Mutating a nanobody against the thiol-disulfide oxidoreductase ykuV

The target was the thiol-disulfide oxidoreductase ykuV from Solibacillus.

Target sequence: MPSLSGATRILNRKNTYEESAKATLVYFWSMSCSECAQSIKNLKELERIFGDRLTVHAIHMPREKEDYSETLVKEKIKQLDIIYPVYLDNELKISDRFGNKFVPAFYIFDQQQQLRFFKAGYFALKLLQQKIERII

Starting nanobody, numbered sequentially rather than by an antibody scheme: QVQLQESGGGLVQAGGSLRLSCAASERTFSGYLMGWYRQAPGKEREFVATIASGVLTNYADSVKGRFTISRDNAKNTVYLQMNSLKPEDTAVYYCAAGVIAGDNDADYWGQGTQVTVSS

Folding the sequences together gives this model.
């Protein structure tokens, strides 16, 4: 799994669950991306289903001028009730390490940090859940 | 429905090289984890390599340093450059899309291309 270092800011940081996780979901999104809002709702349900067995990292990848505003992203995070860690990638350091070009995008790593699944674009909750079940 | 077509297989001497290609029929190809698998006669299909949208790749231990997976999203094509080939690399090689690495499973499979490495 590529490093998540170099974020401009990390919001909702958690300290305790990563050691027990069986899978890690890295999700790329932007507040200017309307399709990303549905995926964010799906990720909350995945956390409810899998609990500590799934760690979620959300990478906010700016696409437009407003996307660079920490204040506006924080407001969007609150509006959407996002509780998992959010990495503001205003310098695109994380995005470049992943080679990520699209939002929304989903990367699933196993406990050994090996990439097991990738999808760019909308992906239904049921299908994403099934992929995670096969990895955990 | 994604249709996948492999090419570039053949007979090669040990130590030689081959380049496999996999052409996909769908414009959304760039949004899938793509991979190569192989199956020797009488054996189970095994993972070879995967590639995500960019440069993020994964390899089976048996091929690391010898094989290179790459993709050209504009051409909807995935490549497998196979160097320093060994007789144990002899198999039918399958291209796959929507891969779950490690599970030998994918949403879409190609027809396969035969690679034979002679000693």
């Amino acid at each position: 799994m590529p490093s998540l270092s170099g974020a401009t800011r990390i919001l909702n940081r958690k300290n305790t669950y990563e050691e027990s996780a069986k899978a890690t979901l890295v999700y790329f999104w932007s507040m200017s991306c309307s399709e990303c809002a549905q995926s964010i709702k799906n990720l909350k349900e995945l956390e409810r289903i899998f609990g500590d067995r799934l760690t979620v990292h959300a990478i906010h990848m700016p696409r437009e001028k407003e996307d660079y505003s920490e204040t506006l992203v924080k407001e969007k995070i609150k509006q959407l009730d996002i509780i998992y860690p959010v990495y503001l990638d205003n310098e695109l350091k994380i995005s470049d390490r992943f080679g990520n070009k699209f939002v929304p995008a989903f990367y699933i790593f196993d406990q050994q940090q090996q990439l097991r699944f990738f999808k760019a674009g909308y992906f239904a909750l049921k299908l994403l859940q099934q992929k995670i079940e096969r990895i955990i | 429905q994604v249709q996948l077509q492999e090419s570039g297989g053949g007979l090669v001497q040990a130590g030689g090289s081959l380049r496999l290609s996999c052409a996909a029929s769908e414009r959304t190809f760039s949004g899938y984890l793509m991979g190569w698998y192989r199956q020797a006669p009488g054996k189970e299909r095994e993972f070879v390599a995967t590639i995500a949208s960019g440069v993020l790749t994964n390899y089976a231990d048996s091929v690391k340093g010898r094989f290179t997976i790459s993709r050209d999203n504009a051409k909807n094509t995935v490549y497998l450059q196979m160097n320093s080939l060994k007789p144990e690399d002899t198999a039918v090689y399958y291209c796959a899309a929507g891969v779950i690495a490690g599970d030998n499973d994918a949403d879409y499979w190609g027809q396969g291309t035969q690679v034979t490495v002679s000693s």

Every structure was computed rather than measured, as was every verdict on whether a mutation strengthened binding, weakened it or left it alone.

Design 1. I100T replaced a CDR3 isoleucine that lay against the target's K131 and R134. Predicted binding was about the same, and the starting nanobody remained the running best. The threonine made a hydrogen bond to K131 in place of the packing, and the binder's D105 no longer rested on R134. A polar contact seems to have roughly paid for the lost contact with these long, basic side chains.

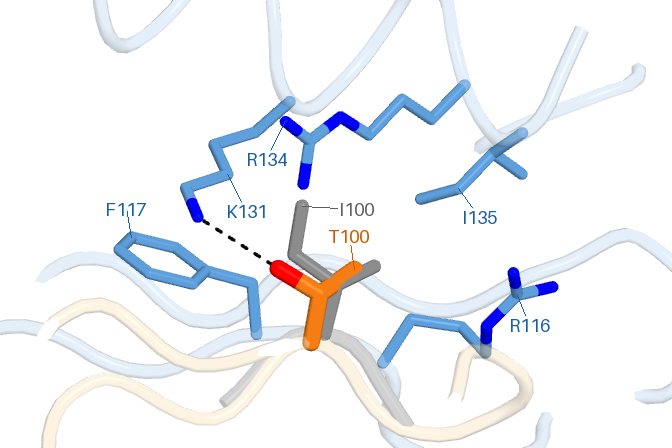
I100T beside the target's R116, F117, K131, R134 and I135, with the old side chain gray, the new one orange and target residues blue. Only one of the repeated predictions is pictured each time, with dashes for its possible hydrogen bonds; the text goes by what most predictions agree on, which may be fewer bonds.

Design 2. I100T was combined with A106Y, also in CDR3. I100 leaned on the target's K131 and R134, while A106 had no consistent contact with the target. The pair made predicted binding far weaker than that of the running best. The nanobody could not be placed reliably, so there were no new contacts to interpret. Since I100T alone had been tolerated, suspicion fell on the bulky tyrosine, either by itself or together with the threonine.

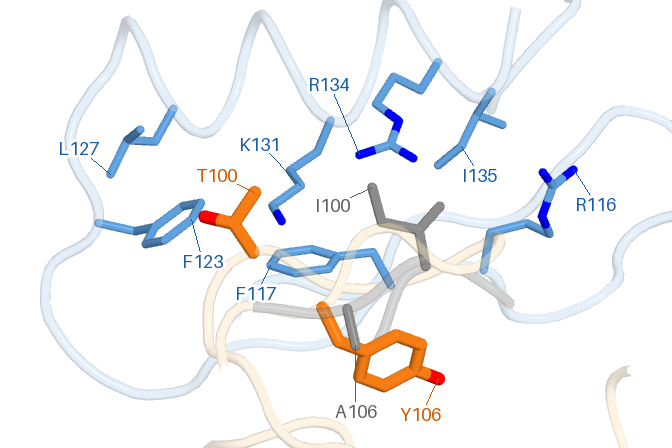
I100T and A106Y, overlaid on the earlier design's pose, near the target's R116, F117, F123, L127, K131, R134 and I135.

Design 3. In CDR2, A52M lengthened a small side chain that sat against F118, on a strand of the target. Predicted binding hardly moved, and the alanine stayed. The methionine reached the target's L115 as well as F118, and the binder's I100 picked up a contact with the target's R116. Next door, however, the binder's S53 lost its hydrogen bond to the target's Y107 and its contact with F118. The gains and losses probably cancelled.

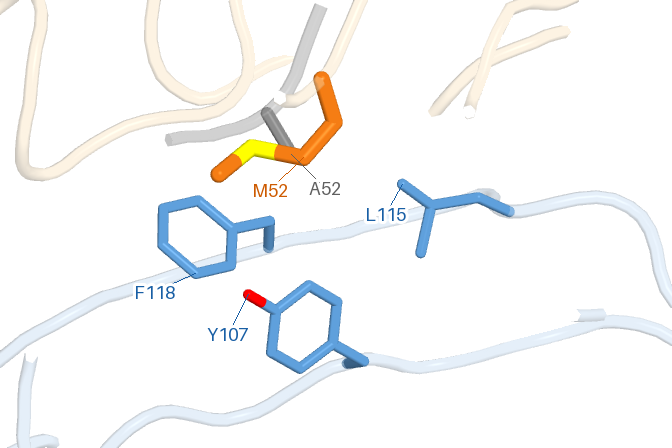
A52M with the target's Y107, L115 and F118.

Design 4. G31S in CDR1 came with N58R in CDR2. G31 made a main-chain hydrogen bond with the target's A120, and N58 only grazed the target's Q114 and L115. This design was predicted to bind about as well as the running best, and neither mutation was kept. The serine preserved the bond to A120, which needs no particular side chain. The arginine formed a salt bridge with the target's D110 but also came close to the target's R116, where repulsion may have offset the attraction. The binder's S53 also lost contact with the target's F118.

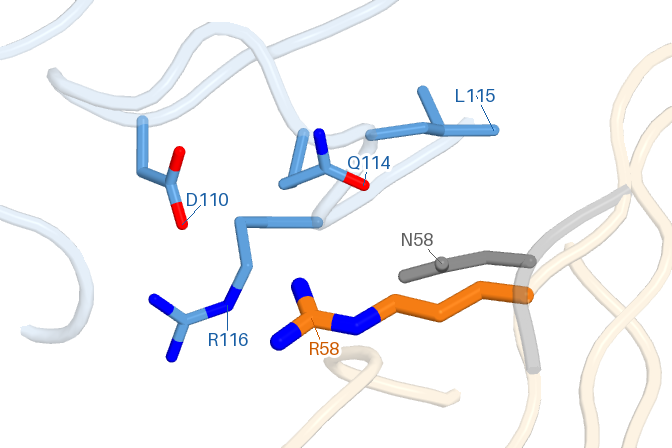
N58R among the target's D110, Q114, L115 and R116.

Design 5. G31N and S53G changed the CDR1 glycine bonded to the backbone of the target's A120 and the CDR2 serine that hydrogen-bonded to the target's Y107 and touched its F118. There was no appreciable change in predicted binding, so the running best stood. The asparagine kept the main-chain bond and added side-chain contact with A120, while the new glycine merely brushed the target's F98 and G99. Either the serine's contacts were worth little or the asparagine made up for them; the pair could not distinguish the two.

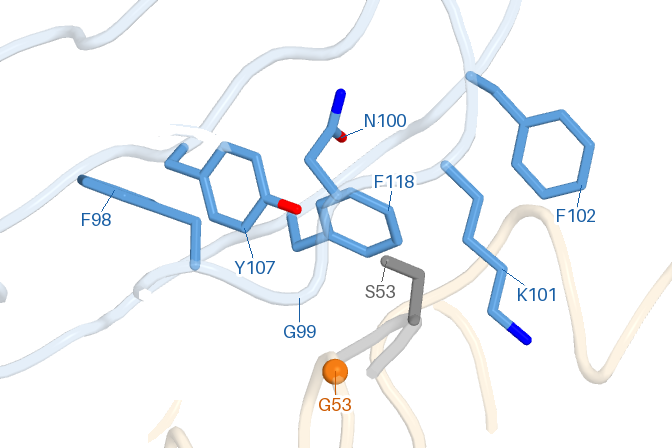
S53G with the target's F98, G99, F102, Y107 and F118.

Design 6. S53V removed the CDR2 hydroxyl that bonded to the target's Y107, beside F118, and V99E put an acid in place of a CDR3 valine that only skimmed the target's R116 and F117. Predicted binding was much weaker, and both mutations were dropped. No dependable model of the complex emerged. A branched side chain might have crowded position 53, or a charge might have been poorly accommodated at 99, but this design did not separate those possibilities.

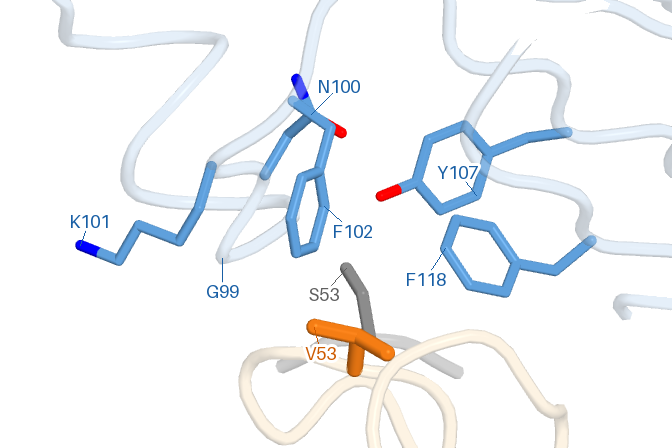
S53V near the target's G99, N100, K101, F102, Y107 and F118.

Design 7. V99W introduced a large aromatic ring at the same CDR3 position, where valine had made only glancing contact with the target's R116 and F117. The result was weaker predicted binding, and the valine was retained. The tryptophan itself packed widely, against the target's R116, F117, K131, R134 and I135, but the loop's other contacts shifted. The binder's I100 came away from K131 and R134, the main-chain pairing with R116 passed from the binder's A101 to I100, and the binder's D107 gained a salt bridge with R134. Making room for the ring apparently cost more than its contacts returned.

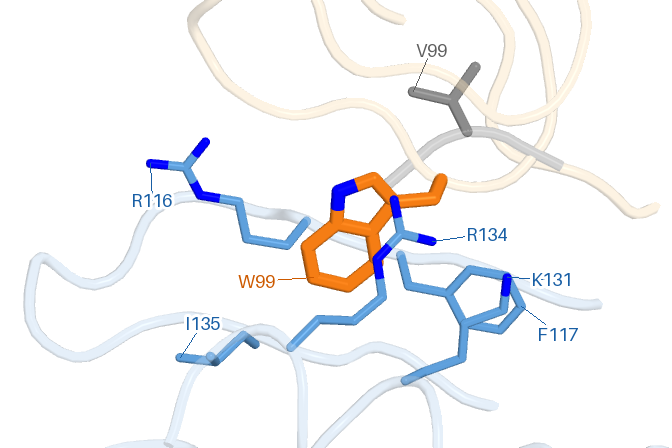
V99W with the target's R116, F117, K131, R134 and I135.

Design 8. G31D placed a short acidic side chain on the CDR1 residue whose backbone paired with the target's A120. Predicted binding stayed level with the running best, and the mutation was not carried forward. The aspartate held the main-chain bond and lay against A120, much as asparagine had. It formed no salt bridge with the target's neighbouring K119, so its charge probably contributed little.

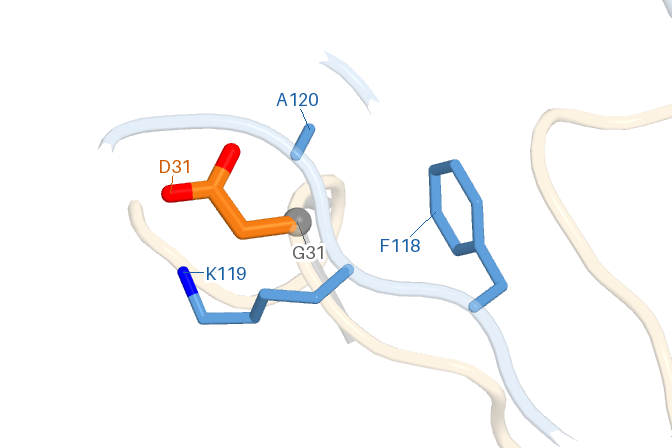
G31D beside the target's F118, K119 and A120.

Design 9. N58L made a CDR2 position hydrophobic where asparagine had scarcely reached the target's Q114 and L115. The computed binding was neither stronger nor weaker to any clear degree, leaving the running best in place. The leucine settled against Q114, while the binder's S53 lost its hydrogen bond to the target's Y107 and its packing on F118. As with A52M, a gain at one point of CDR2 may have been balanced by a loss at another.

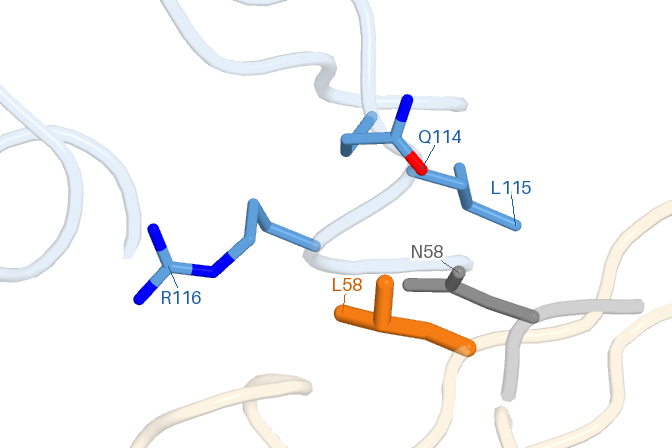
N58L with the target's Q114, L115 and R116.

Design 10. Y32L and L56Y took an aromatic ring out of CDR1 and put one into CDR2. Y32 had rested on the target's K119, and L56 had nestled among the target's P2, Y107 and L115. Predicted binding weakened, and the pair was set aside. The modelled placement was too uncertain to assign contacts. Leucine may have covered the lysine less well, or tyrosine may have been too large for the site at 56, but neither mutation was tested alone.

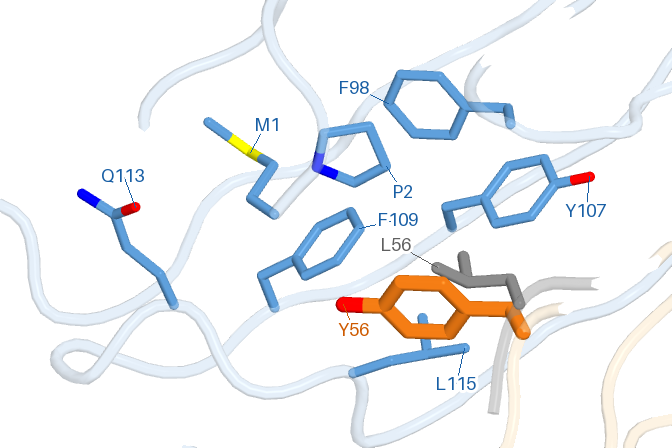
L56Y among the target's M1, P2, F98, Y107, F109, Q113 and L115.

Design 11. V99D exchanged the CDR3 valine at the fringe of the target's R116 and F117 for an acid of similar size. Binding was predicted to be far weaker, so the running best was unchanged. There was no trustworthy pose to inspect, but here the loss belonged to a single mutation, which suggested that V99E had contributed to the loss in design 6. Nearby basic residues on the target were evidently not enough to make an acid welcome. Taken with V99W, this pointed to a need for a compact, nonpolar side chain, perhaps to support the shape of CDR3.

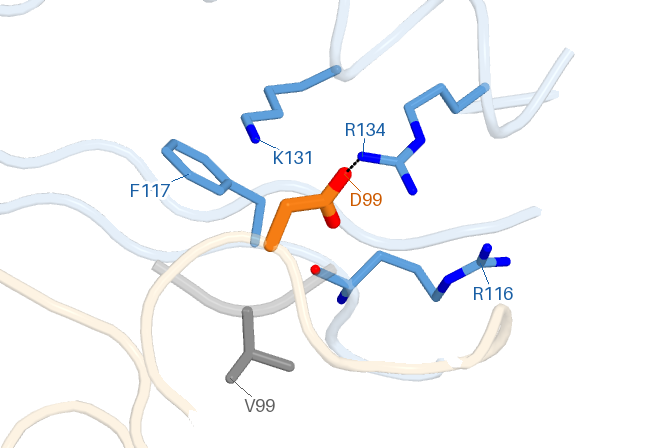
V99D near the target's R116, F117, K131 and R134.

Design 12. G31E put glutamate at the CDR1 position where glycine offered only its main-chain hydrogen bond to the target's A120. Predicted binding was stronger, and this design became the running best. The glutamate kept that bond, packed against A120 and formed a salt bridge with the target's K119. Elsewhere, the binder's S53 left the target's Y107 and F118 for its G99, and the binder's I100 gained contact with the target's R116. The salt bridge was the likeliest cause: serine and asparagine lacked the charge, and aspartate, a methylene shorter, apparently lacked the reach.

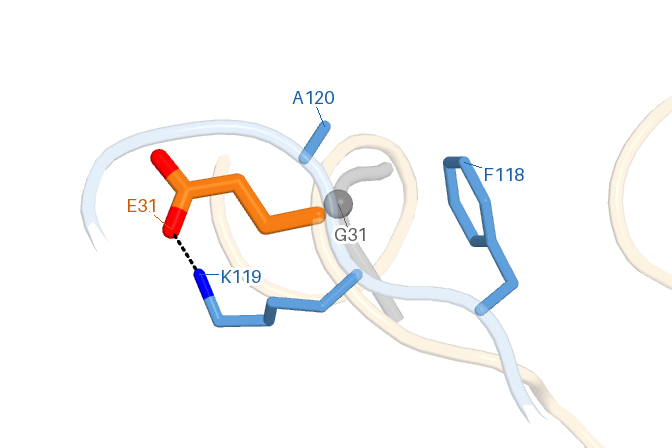
G31E beside the target's F118, K119 and A120.

Design 13. With E31 in place, L33M altered a CDR1 leucine that lay on the target's F117 and F118 and paired with the backbone of F118. This strengthened predicted binding, and the running best now carried G31E and L33M. The methionine preserved those interactions and extended its packing to the target's L115 and R116. Its longer, unbranched side chain probably followed the surface of the strand better, without disturbing the backbone pairing.

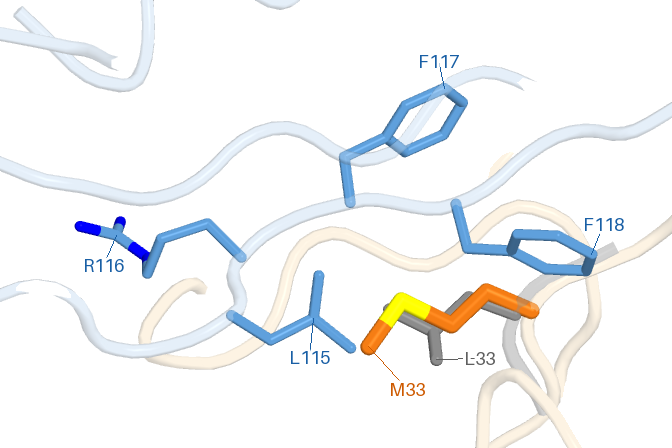
L33M with the target's L115, R116, F117 and F118.

Design 14. M33L restored the original leucine, and I100T came with it. In the running best, M33 spanned the target's L115 through F118, and I100 contacted the target's R116, K131, R134 and I135. Predicted binding became far weaker, and neither mutation was kept. The leucine retreated to F117 and F118, keeping its backbone bond, while the threonine offered only a hydrogen bond to K131. The binder's D105 also lost its salt bridge with R134. Undoing L33M presumably explained part of the fall. I100T, though neutral in design 1, may have cost more here because the isoleucine now had more packing to lose.

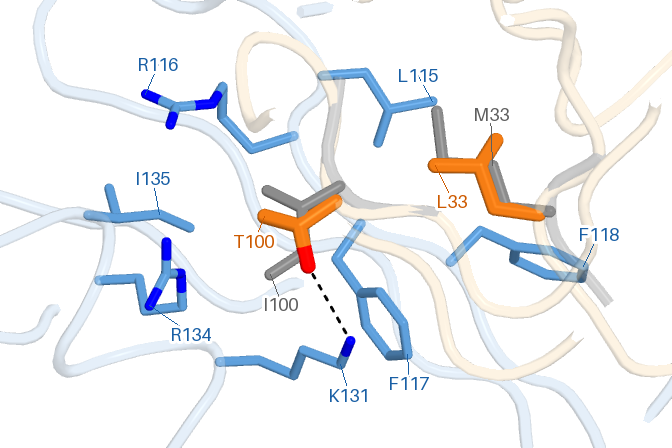
M33L and I100T with the target's L115 through F118, K131, R134 and I135.

Design 15. S53T and N58V put beta-branched residues at two CDR2 positions. In the running best, S53 hydrogen-bonded to the backbone of the target's F98, and N58 to the backbone of the target's L115. Together they gave stronger predicted binding, and both were carried forward. The threonine kept the bond to F98 and added packing against the target's G99 and Y107, while the valine traded a hydrogen bond for nonpolar contact with L115. A snugger fit of CDR2 was a plausible reason, though the gain could not be assigned to either mutation alone.

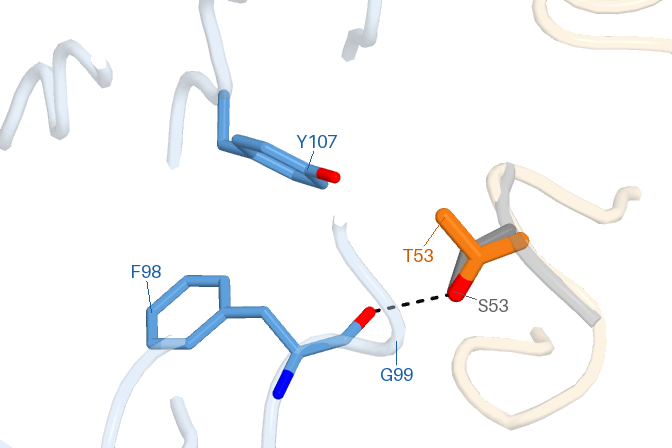
S53T beside the target's F98, G99 and Y107.

The best design overall was design 15, carrying G31E, L33M, S53T and N58V. Its predicted binding was far stronger than that of the starting nanobody, and its interface was modelled with confidence.

Final sequence: QVQLQESGGGLVQAGGSLRLSCAASERTFSEYMMGWYRQAPGKEREFVATIATGVLTVYADSVKGRFTISRDNAKNTVYLQMNSLKPEDTAVYYCAAGVIAGDNDADYWGQGTQVTVSS

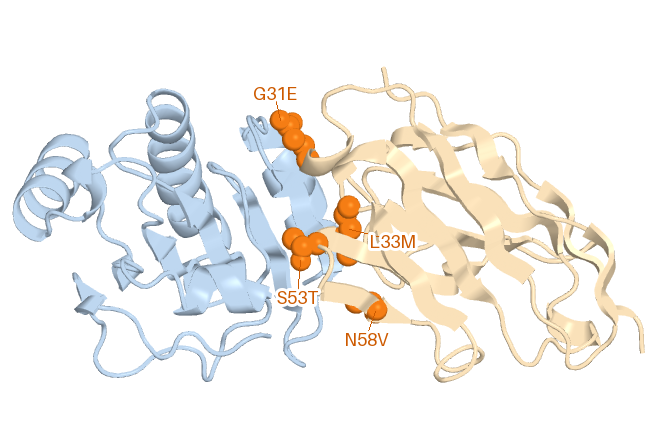
The whole final complex, with the target pale blue, the binder pale orange and the side chains that differ from the start as orange spheres.

The predictions favored a binder that paired its backbone with the target strand from R116 to A120, through binder positions 31, 33 and 101. Along that strand they preferred an acid long enough to reach the target's K119, as E31 was, and a flexible hydrophobic methionine at 33, with Y32 resting on K119 between them. In CDR2 they favored modestly sized, mostly nonpolar side chains. A52, V55, L56 and V58 covered the patch formed by the target's P2, F98, Y107, L115 and F118, and T53 combined packing with a hydrogen bond, although T53 and V58 were supported only as a pair. In CDR3, the favored design kept a hydrophobic I100 against the target's R116 and the helix bearing K131, R134 and I135. The binder's D103 and D105 paired with R134 and its D107 with K131, though these acids were never varied.

The predictions argued against an acid or a bulky ring at binder position 99, even though valine there hardly met the target. They also disfavored Y32L with L56Y, and I100T with either A106Y or the return to L33. Added contacts alone were not enough: predicted binding improved when a side chain gained packing or a charge partner while the backbone pairing and the hold of CDR3 on the helix stayed intact.